A minibinder for the NC1 domain of zebrafish collagen XXVII

The starting design was a 94-residue minibinder modelled against the fibrillar collagen NC1 domain of collagen alpha-1(XXVII) chain A from Danio rerio.

Target sequence: PEILRTLDYLSSLVHSLKNPLGTRDHPARLCRDLHDCRDTLYDGTYWIDPNLGCSSDSIEVMCNFSSGGRTCLRPITTAKLEFSVGRVQMNFLHLLSAGAEQRITIHCLNVTIWSHAPNQPPSQNAVQFHSWIGEVLEPDVLEDTCWQLNGRWQHADFLFRVLDPALLPVVRISNLPKVMPSSRFHLEVGPVCFL

Starting binder: MTEEEAWRRFLRALARLARLDEAGEDDSPEAEALMREIAELAARFPFLPFPVPVRSVNSVYIFFDPDAEDEEDAVKAVSGRVQQRIQRAWRRAQ

The predicted pose of the binder on its target:
Amino acid sequence: PEILRTLDYLSSLVHSLKNPLGTRDHPARLCRDLHDCRDTLYDGTYWIDPNLGCSSDSIEVMCNFSSGGRTCLRPITTAKLEFSVGRVQMNFLHLLSAGAEQRITIHCLNVTIWSHAPNQPPSQNAVQFHSWIGEVLEPDVLEDTCWQLNGRWQHADFLFRVLDPALLPVVRISNLPKVMPSSRFHLEVGPVCFL
Amino acid sequence: MTEEEAWRRFLRALARLARLDEAGEDDSPEAEALMREIAELAARFPFLPFPVPVRSVNSVYIFFDPDAEDEEDAVKAVSGRVQQRIQRAWRRAQ
């Protein structure tokens, strides 16, 4: 009985060491590497270290286990499209991931963002989204009602779903409308999620 | 209050709130008062940004100030959590 309890304890310790916890002291490599053989992990905030280096460069991310263990980065609250992840860790996220996605919505008042009419190709003045590597991305346009120009807030909802994770996050949006008192817009920048 | 005056008050409140949000002080009494002020302004003046349903608190909302002379001062950002709270206050003020 003592020997069996000791073996169970040692087995549990080995299992814990092989299955990182996603804590600051025991970061995972990626969200999909986190698992608990006995219980379902909850979506939430975890610590990862994609380059498996010193724990001082681990980062706090959102894990979405209900969608296959996605690693999601929140944008930081600055005037730029930035994320609290250095270039080295971002490069490792790109290397370790099979794809990425991000959602960006532009909210508009009396200004067009993408097209001049429903279900039409983008206008000459349509916004352009620039990838992490500088290429212009082609979004999936989920909905665009900004063409209505009806004095009410509208939106243009863009989804970026890429097979090459190095294309995300979006780092710059060009051709944004001029900021005028009568024509207004603001951005809703979603997290970038690596698959 | 004129539309221009309302717009300037909205941007000033948003700028201060953005700084508090960046500092992690969005639960402070000052942040709460700014959220209520913004919501009350938006309820009175529909041309002010109307908070749309927040799909996730993990988004950032970025606003532009047309009167700013410096590009860095022209842009303000708040977290989705703060935007959601403003939207709730706005709904109550309707």
């Amino acid at each position: 009985p003592e020997i069996l309890r000791t073996l169970d304890y040692l087995s549990s310790l080995v299992h814990s060491l092989k299955n990182p916890l996603g804590t600051r002291d025991h970061p995972a490599r990626l969200c999909r590497d986190l698992h608990d053989c006995r219980d379902t992990l909850y979506d939430g905030t975890y610590w990862i270290d994609p380059n498996l280096g010193c724990s001082s460069d681990s980062i706090e991310v959102m894990c979405n286990f209900s969608s296959g263990g996605r690693t999601c980065l929140r944008p930081i609250t600055t005037a730029k499209l930035e994320f609290s992840v250095g270039r080295v860790q971002m490069n490792f996220l790109h290397l370790l991931s099979a794809g990425a996605e991000q959602r960006i919505t532009i909210h508009c008042l009396n200004v067009t963002i993408w097209s001049h009419a429903p279900n039409q190709p983008p206008s000459q003045n349509a916004v352009q989204f620039h990838s992490w590597i500088g290429e212009v991305l082609e979004p999936d346009v989920l909905e665009d009602t900004c063409w209505q120009l009806n004095g009410r807030w509208q939106h243009a909802d863009f989804l970026f779903r890429v097979l090459d994770p190095a294309l995300l996050p979006v780092v710059r949006i060009s051709n944004l409308p001029k900021v005028m008192p009568s024509s207004r817009f603001h951005l809703e920048v979603g997290p970038v999620c690596f698959l | 209050m004129t539309e221009e005056e309302a717009w300037r008050r909205f941007l000033r409140a948003l700028a201060r709130l953005a700084r508090l949000d960046e500092a992690g002080e969005d639960d402070s009494p000052e942040a709460e008062a700014l959220m209520r002020e913004i919501a009350e302004l938006a309820a009175r003046f529909p041309f002010l940004p109307f908070p749309v349903p927040v799909r996730s608190v993990n988004s950032v909302y970025i606003f532009f100030d047309p009167d700013a002379e410096d590009e860095e001062d022209a842009v303000k950002a708040v977290s989705g959590r703060v935007q959601q709270r403003i939207q709730r206050a706005w709904r109550r003020a309707q």

The binder's first strand paired with a target strand, Val60 and Ile62 making backbone hydrogen bonds to target Val189 and Leu187. In the preceding loop, binder Pro49 lay against target Trp153, Arg55 formed salt bridges with target Asp157 and Glu188, and Asn58 met target Arg74. From the binder's first helix, Trp7 reached target Arg184.

All structures and outcomes here were computed, with effects on binding read from models of the complex rather than measured. Each candidate was made from, and compared with, the best design so far, called the reference.

N58Q ranked far lower than the starting design. Binder Asn58 had nestled among target Met62, Arg74 and Pro191, hydrogen bonding to the arginine; with glutamine, the binder could not be placed reliably. Glutamine keeps the amide but adds a methylene, so this loop site may be sensitive to side-chain length.

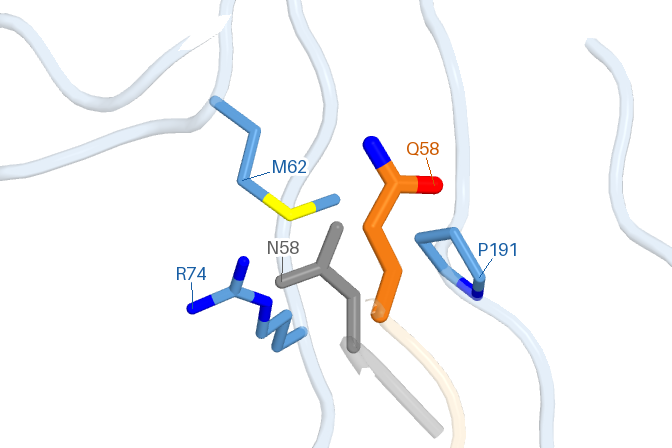
Close-up of N58Q, with the old side chain in gray, the new one in orange, and target Met62, Arg74 and Pro191 in blue. Dashes in these pictures mark polar contacts in a single prediction; the text counts only contacts that most of the models share.

S56D scored slightly above the reference. The binder's loop serine had no consistent target contact, whereas aspartate grazed target Glu188 and Pro191. Elsewhere, the backbone of binder Pro46 lost its hydrogen bond to target Trp153. These changes did not explain the small gain. S56D was carried forward in the new reference.

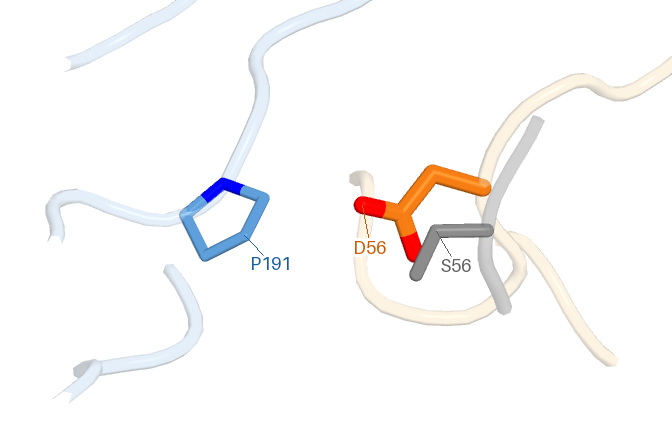
S56D shown with target Pro191.

W7E+D21T+P49I+S79N ranked about level with the reference and was not kept. Binder Glu7 still lay against target Arg184 and added a salt bridge to it. Ile49, however, only brushed target Trp153, where proline had rested on both Trp153 and His186. Thr21 lost a faint contact with target Thr77, while Asn79 retained one. The new charge pair may have offset looser loop packing.

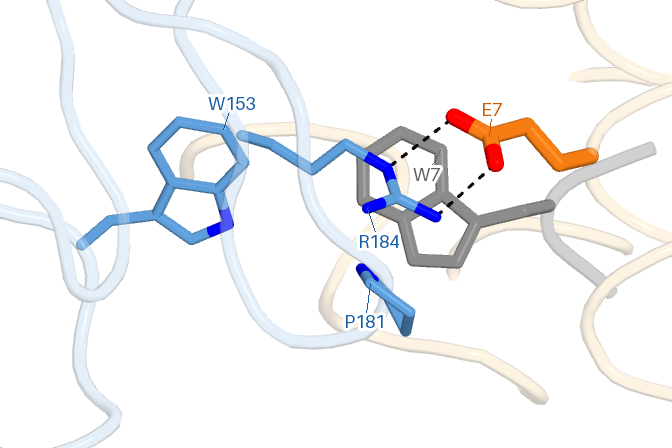
W7E shown with target Trp153, Pro181 and Arg184.

S59A was predicted to diminish binding. Binder Ser59, just before the first strand, had skimmed the target from Glu188 to Pro191. Alanine, lacking the hydroxyl, no longer reached Pro191, and binder Arg55 lost its salt bridge to target Asp157. The cost may therefore have come indirectly, from how this version of the loop settled.

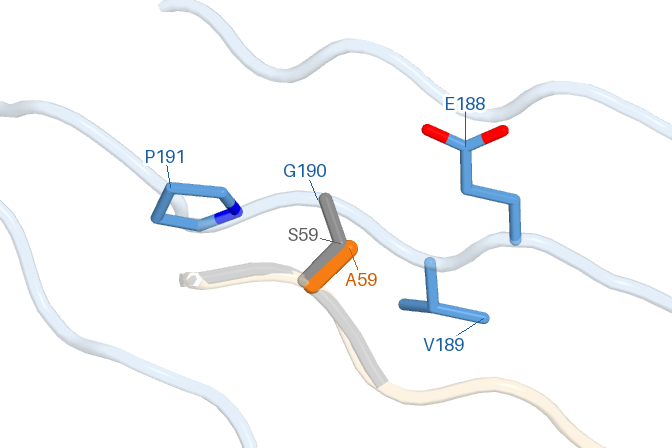
S59A beside target Glu188, Val189, Gly190 and Pro191.

F64M was a poorer predicted binder than the reference. On the binder's first strand, Phe64 had lain against target Phe185 and Leu187, and methionine held only the Phe185 contact. A flat, rigid ring probably covers this hydrophobic patch better than a narrow, flexible chain.

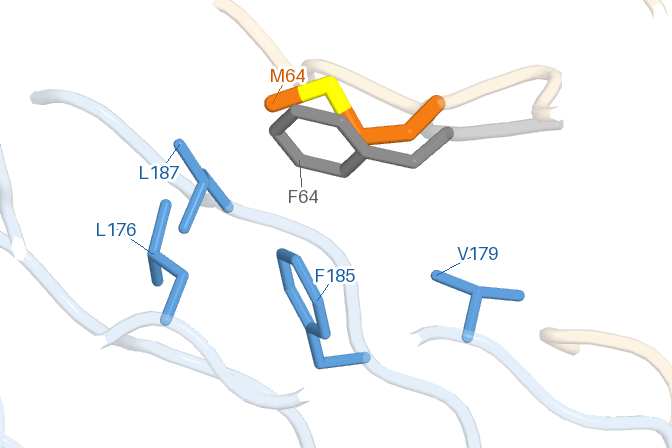
F64M with target Leu176, Val179, Phe185 and Leu187.

W7F+F47G+F64Y+V75I scored about the same as the reference, which stayed in place. Binder Phe7 touched target Val179 as well as Arg184, Tyr64 preserved the old ring's contacts, and Ile75 met target Lys80 instead of Ala79. The backbone hydrogen bond at binder position 47 switched from target Trp153 to Arg184, which also gained a salt bridge from binder Glu3. Individual gains and losses could have been hidden in the even result.

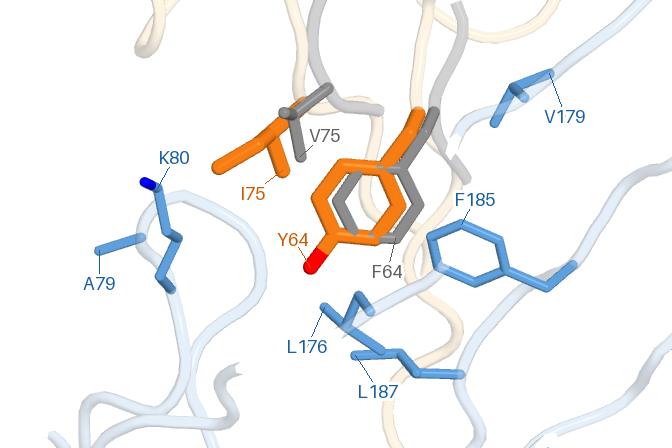
F64Y and V75I with target residues including Ala79, Lys80, Phe185 and Leu187.

W7Y left predicted binding essentially unchanged and was not adopted. Tyrosine leaned on target Arg184 as the binder's tryptophan had. Either ring offers a flat face to an arginine, which may be why the replacement was tolerated in this reference.

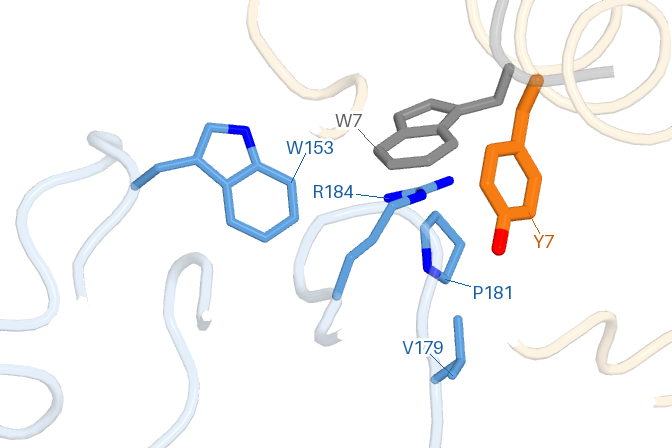
W7Y among target Trp153, Val179, Pro181 and Arg184.

S59R was expected to reduce affinity. Where serine had made only light contact, binder Arg59 pressed against target Glu188, Val189 and Gly190 and formed a salt bridge with the glutamate. It also came close to target Arg103. Repulsion or crowding may have outweighed the new bridge, since an added charge responds to all its neighbors.

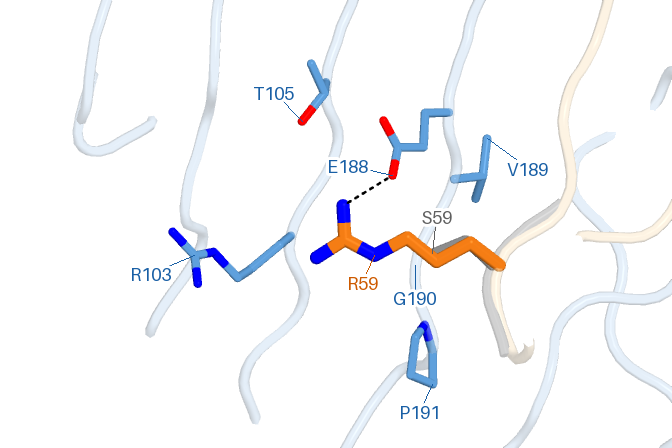
S59R with target residues including Arg103, Glu188, Val189 and Gly190.

F64Y on its own was probably a poorer predicted binder. Tyrosine kept the contacts with target Phe185 and Leu187, although binder Leu48 lost its backbone hydrogen bond to target Trp153. A hydroxyl may be less suited to this nonpolar patch, a cost that the accompanying replacements could have masked in the earlier combination.

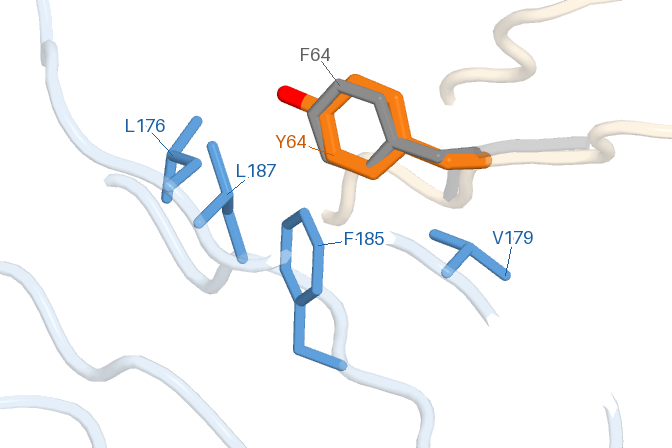
F64Y with target Leu176, Val179, Phe185 and Leu187.

W7Q+R55T+S59N+A77F scored below the reference. Binder Gln7 and Asn59 hydrogen bonded to target Arg184 and Glu188, respectively, and Phe77 extended alanine's small footprint along the target loop from Thr77 to Leu81. Thr55, however, gave up arginine's salt bridges to target Asp157 and Glu188 and its hydrogen bond to Thr105. Losing that network was a plausible cause, though R55T was not tested alone.

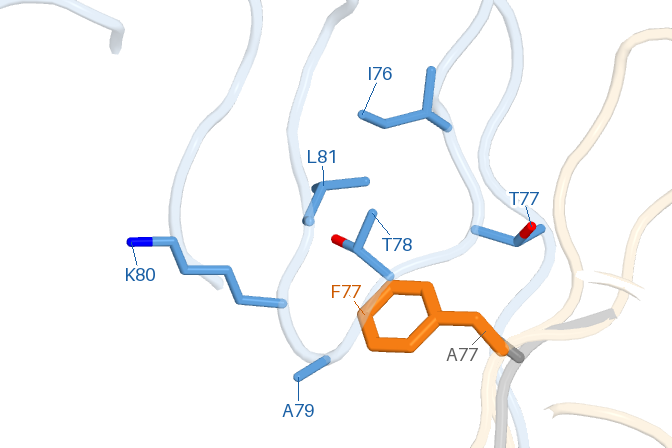
A77F alongside target residues Ile76 through Leu81.

E22Y ranked lower than the reference, with some uncertainty. Glu22, on the binder's first helix, had been at the edge of contact with target Thr77, and tyrosine found no lasting partner. The larger side chain apparently added nothing there, but the contacts gave no clear reason for a decline.

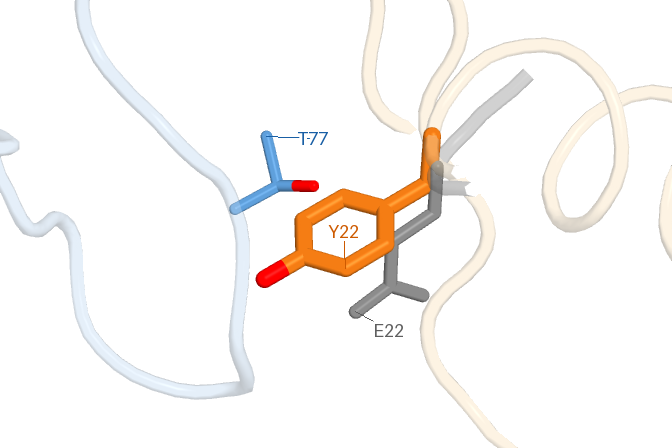
E22Y shown with target Thr77.

W7Y+V52A+N58D+Y61H was predicted to diminish binding. Binder Tyr7 and Ala52 maintained contact with target Arg184 and His107. Asp58 and His61 also stayed against their partners, but lost the hydrogen bonds to target Arg74 and Glu188, respectively. Those bonds may have mattered, although their effects could not be separated. Aspartate formed no salt bridge with Arg74 despite its opposite charge.

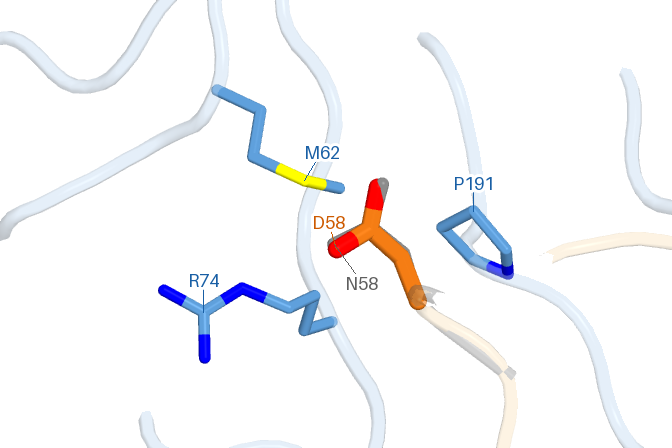
N58D with target Met62, Arg74 and Pro191.

W7D+P49H+N58M+F64M scored far below the reference. The original binder residues had engaged target Arg184, Trp153, Arg74 and Phe185, respectively, so the replacements spanned much of the interface. No trustworthy arrangement of the complex emerged from which to read new contacts. Earlier single replacements made positions 58 and 64 reasonable suspects, without clearing the others.

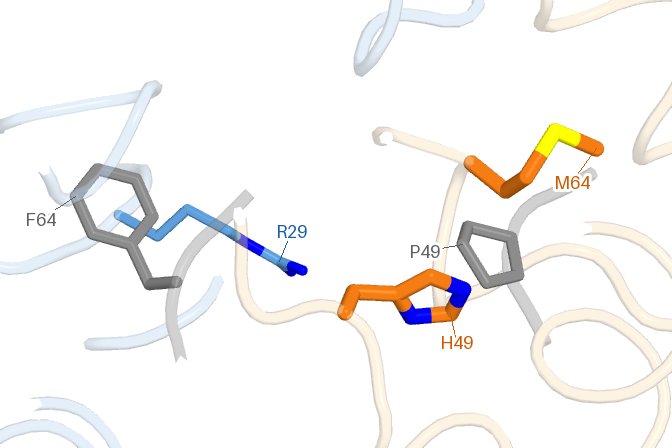
F64M and P49H with target Arg29, the old binder superimposed on the new pose.

A77Y ranked on a par with the reference and was not retained. On the binder's second strand, alanine had contacted target Thr77 and Thr78, while tyrosine rested on Thr77 alone. The site seemed to have room for a ring without rewarding the extra bulk.

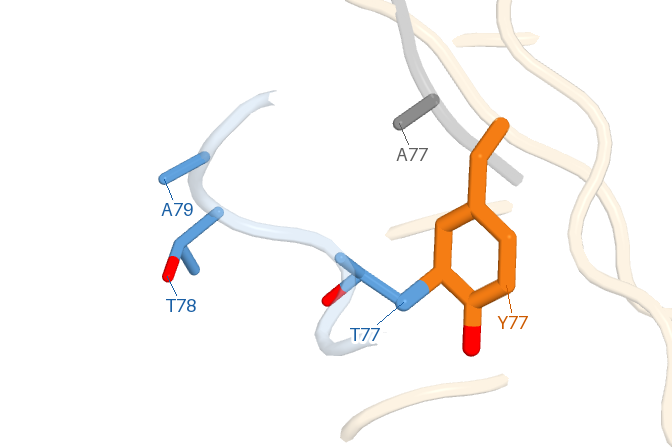
A77Y beside target Thr77, Thr78 and Ala79.

W7Y+F47G+Y61H+A74G was expected to reduce affinity. Binder His61 hydrogen bonded to target His186 in place of tyrosine's bond to Glu188. Tyr7 stayed on target Arg184, which again bonded to the binder's Gly47 backbone and Glu3. Position 74 remained off the interface. Both candidates containing Y61H lost the Glu188 bond and ranked lower, suggesting that tyrosine's reach was useful, though flexibility from the glycines could also have contributed here.

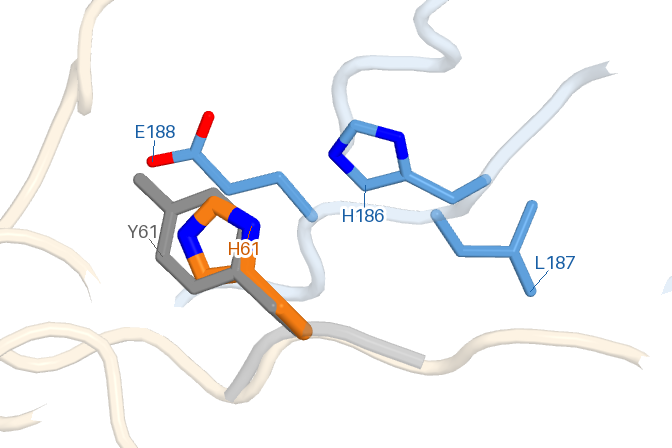
Y61H with target His186, Leu187 and Glu188.

E22R was predicted to boost binding. In place of glutamate's glancing contact, binder Arg22 hydrogen bonded to the backbone of target Thr77, and binder Pro46 regained its bond to target Trp153. Arginine's long, flexible side chain ends in hydrogen-bond donors and could probably engage a backbone carbonyl in a way that neither glutamate nor tyrosine had. E22R joined S56D in the reference.

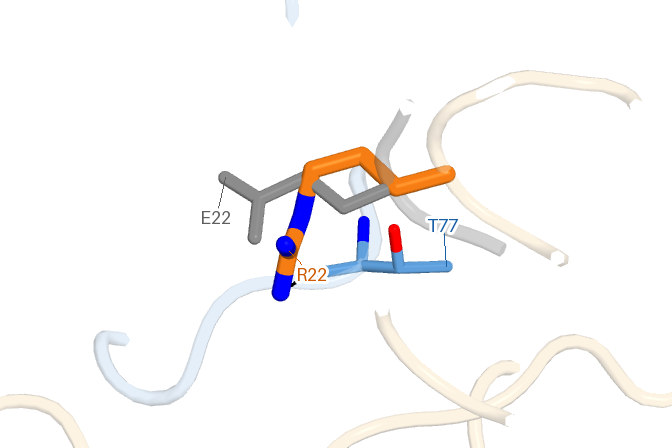
E22R shown with target Thr77.

F47G+F50Q+S59A+D67N was a better predicted binder, and all four replacements entered the reference. Binder Phe47 had leaned on target Arg184; Gly47 instead made backbone hydrogen bonds to both Arg184 and Trp153. Gln50 settled against Trp153, where phenylalanine had lacked a stable contact, and binder Glu3 formed a salt bridge with Arg184. Ala59 kept serine's light contacts, and position 67 stayed off the interface.

Glycine's backbone freedom may have helped the loop fit, but no single replacement could take the credit. F47G had already appeared in level and lower-ranked candidates, and S59A alone had been unfavorable.

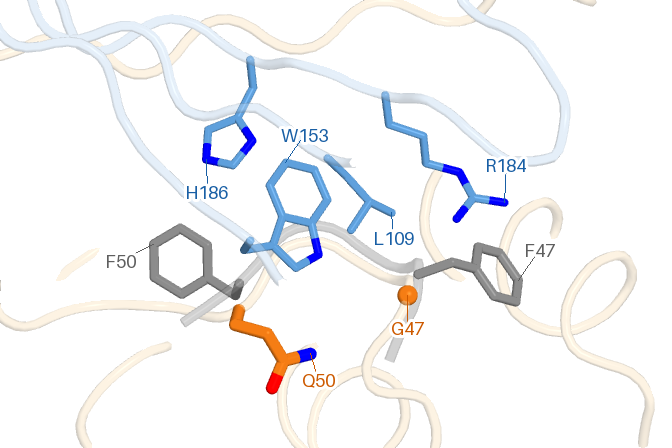
F47G and F50Q with target Leu109, Trp153, Arg184 and His186.

W7F ranked far lower than this reference. Binder Trp7 had rested against target Arg184, and with phenylalanine the model yielded no dependable binding position. The same replacement had been tolerated within an earlier combination. The larger ring may have mattered more in the new sequence context, but the contacts did not explain so steep a fall.

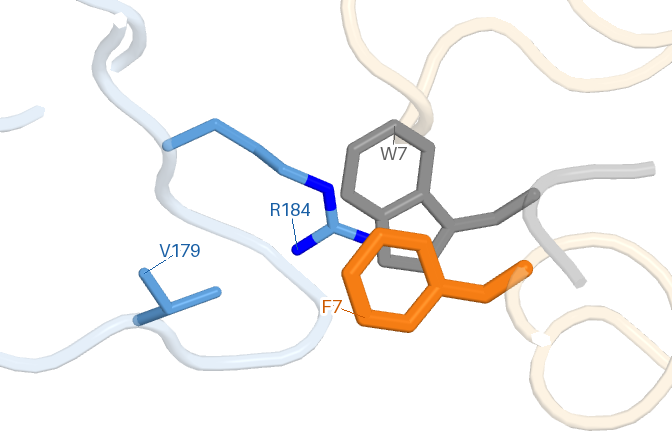
W7F with target Val179 and Arg184.

The best design overall carried E22R+F47G+F50Q+S56D+S59A+D67N. It ranked far higher than the start, and its interface was predicted with confidence.

Final binder: MTEEEAWRRFLRALARLARLDRAGEDDSPEAEALMREIAELAARFPGLPQPVPVRDVNAVYIFFDPNAEDEEDAVKAVSGRVQQRIQRAWRRAQ

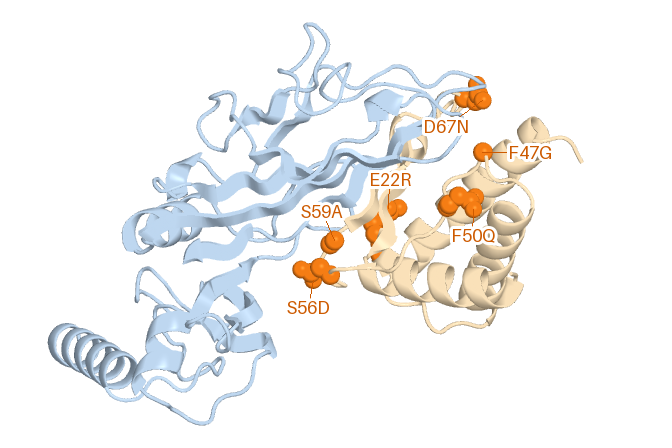
The whole final complex, with the target in pale blue, the binder in pale orange and side chains that differ from the start as orange spheres.

Against this target, the predictions favored a binder strand paired with target Leu187 and Val189 through Ile62 and Val60, with phenylalanine at binder position 64 covering target Phe185 and Leu187. The preferred polar contacts came from a short amide at binder position 58 for target Arg74, arginine at 55 for target Asp157 and Glu188, and tyrosine at 61 for Glu188, though the evidence for the latter two came only from combinations. Arginine at binder position 22 helped, apparently by reaching the target backbone at Thr77, and aspartate at 56 helped slightly. Around target Trp153 and Arg184, the best-ranked arrangement combined binder Glu3 and Trp7 with a loop containing Gly47, Pro49 and Gln50 that offered both packing and backbone hydrogen bonds.

The predictions argued against lengthening binder residue 58, placing arginine at 59 near target Arg103, using methionine or probably tyrosine at 64, and shrinking Trp7 to phenylalanine in the final sequence. Aromatic bulk at binder positions 22 and 77 brought no predicted benefit.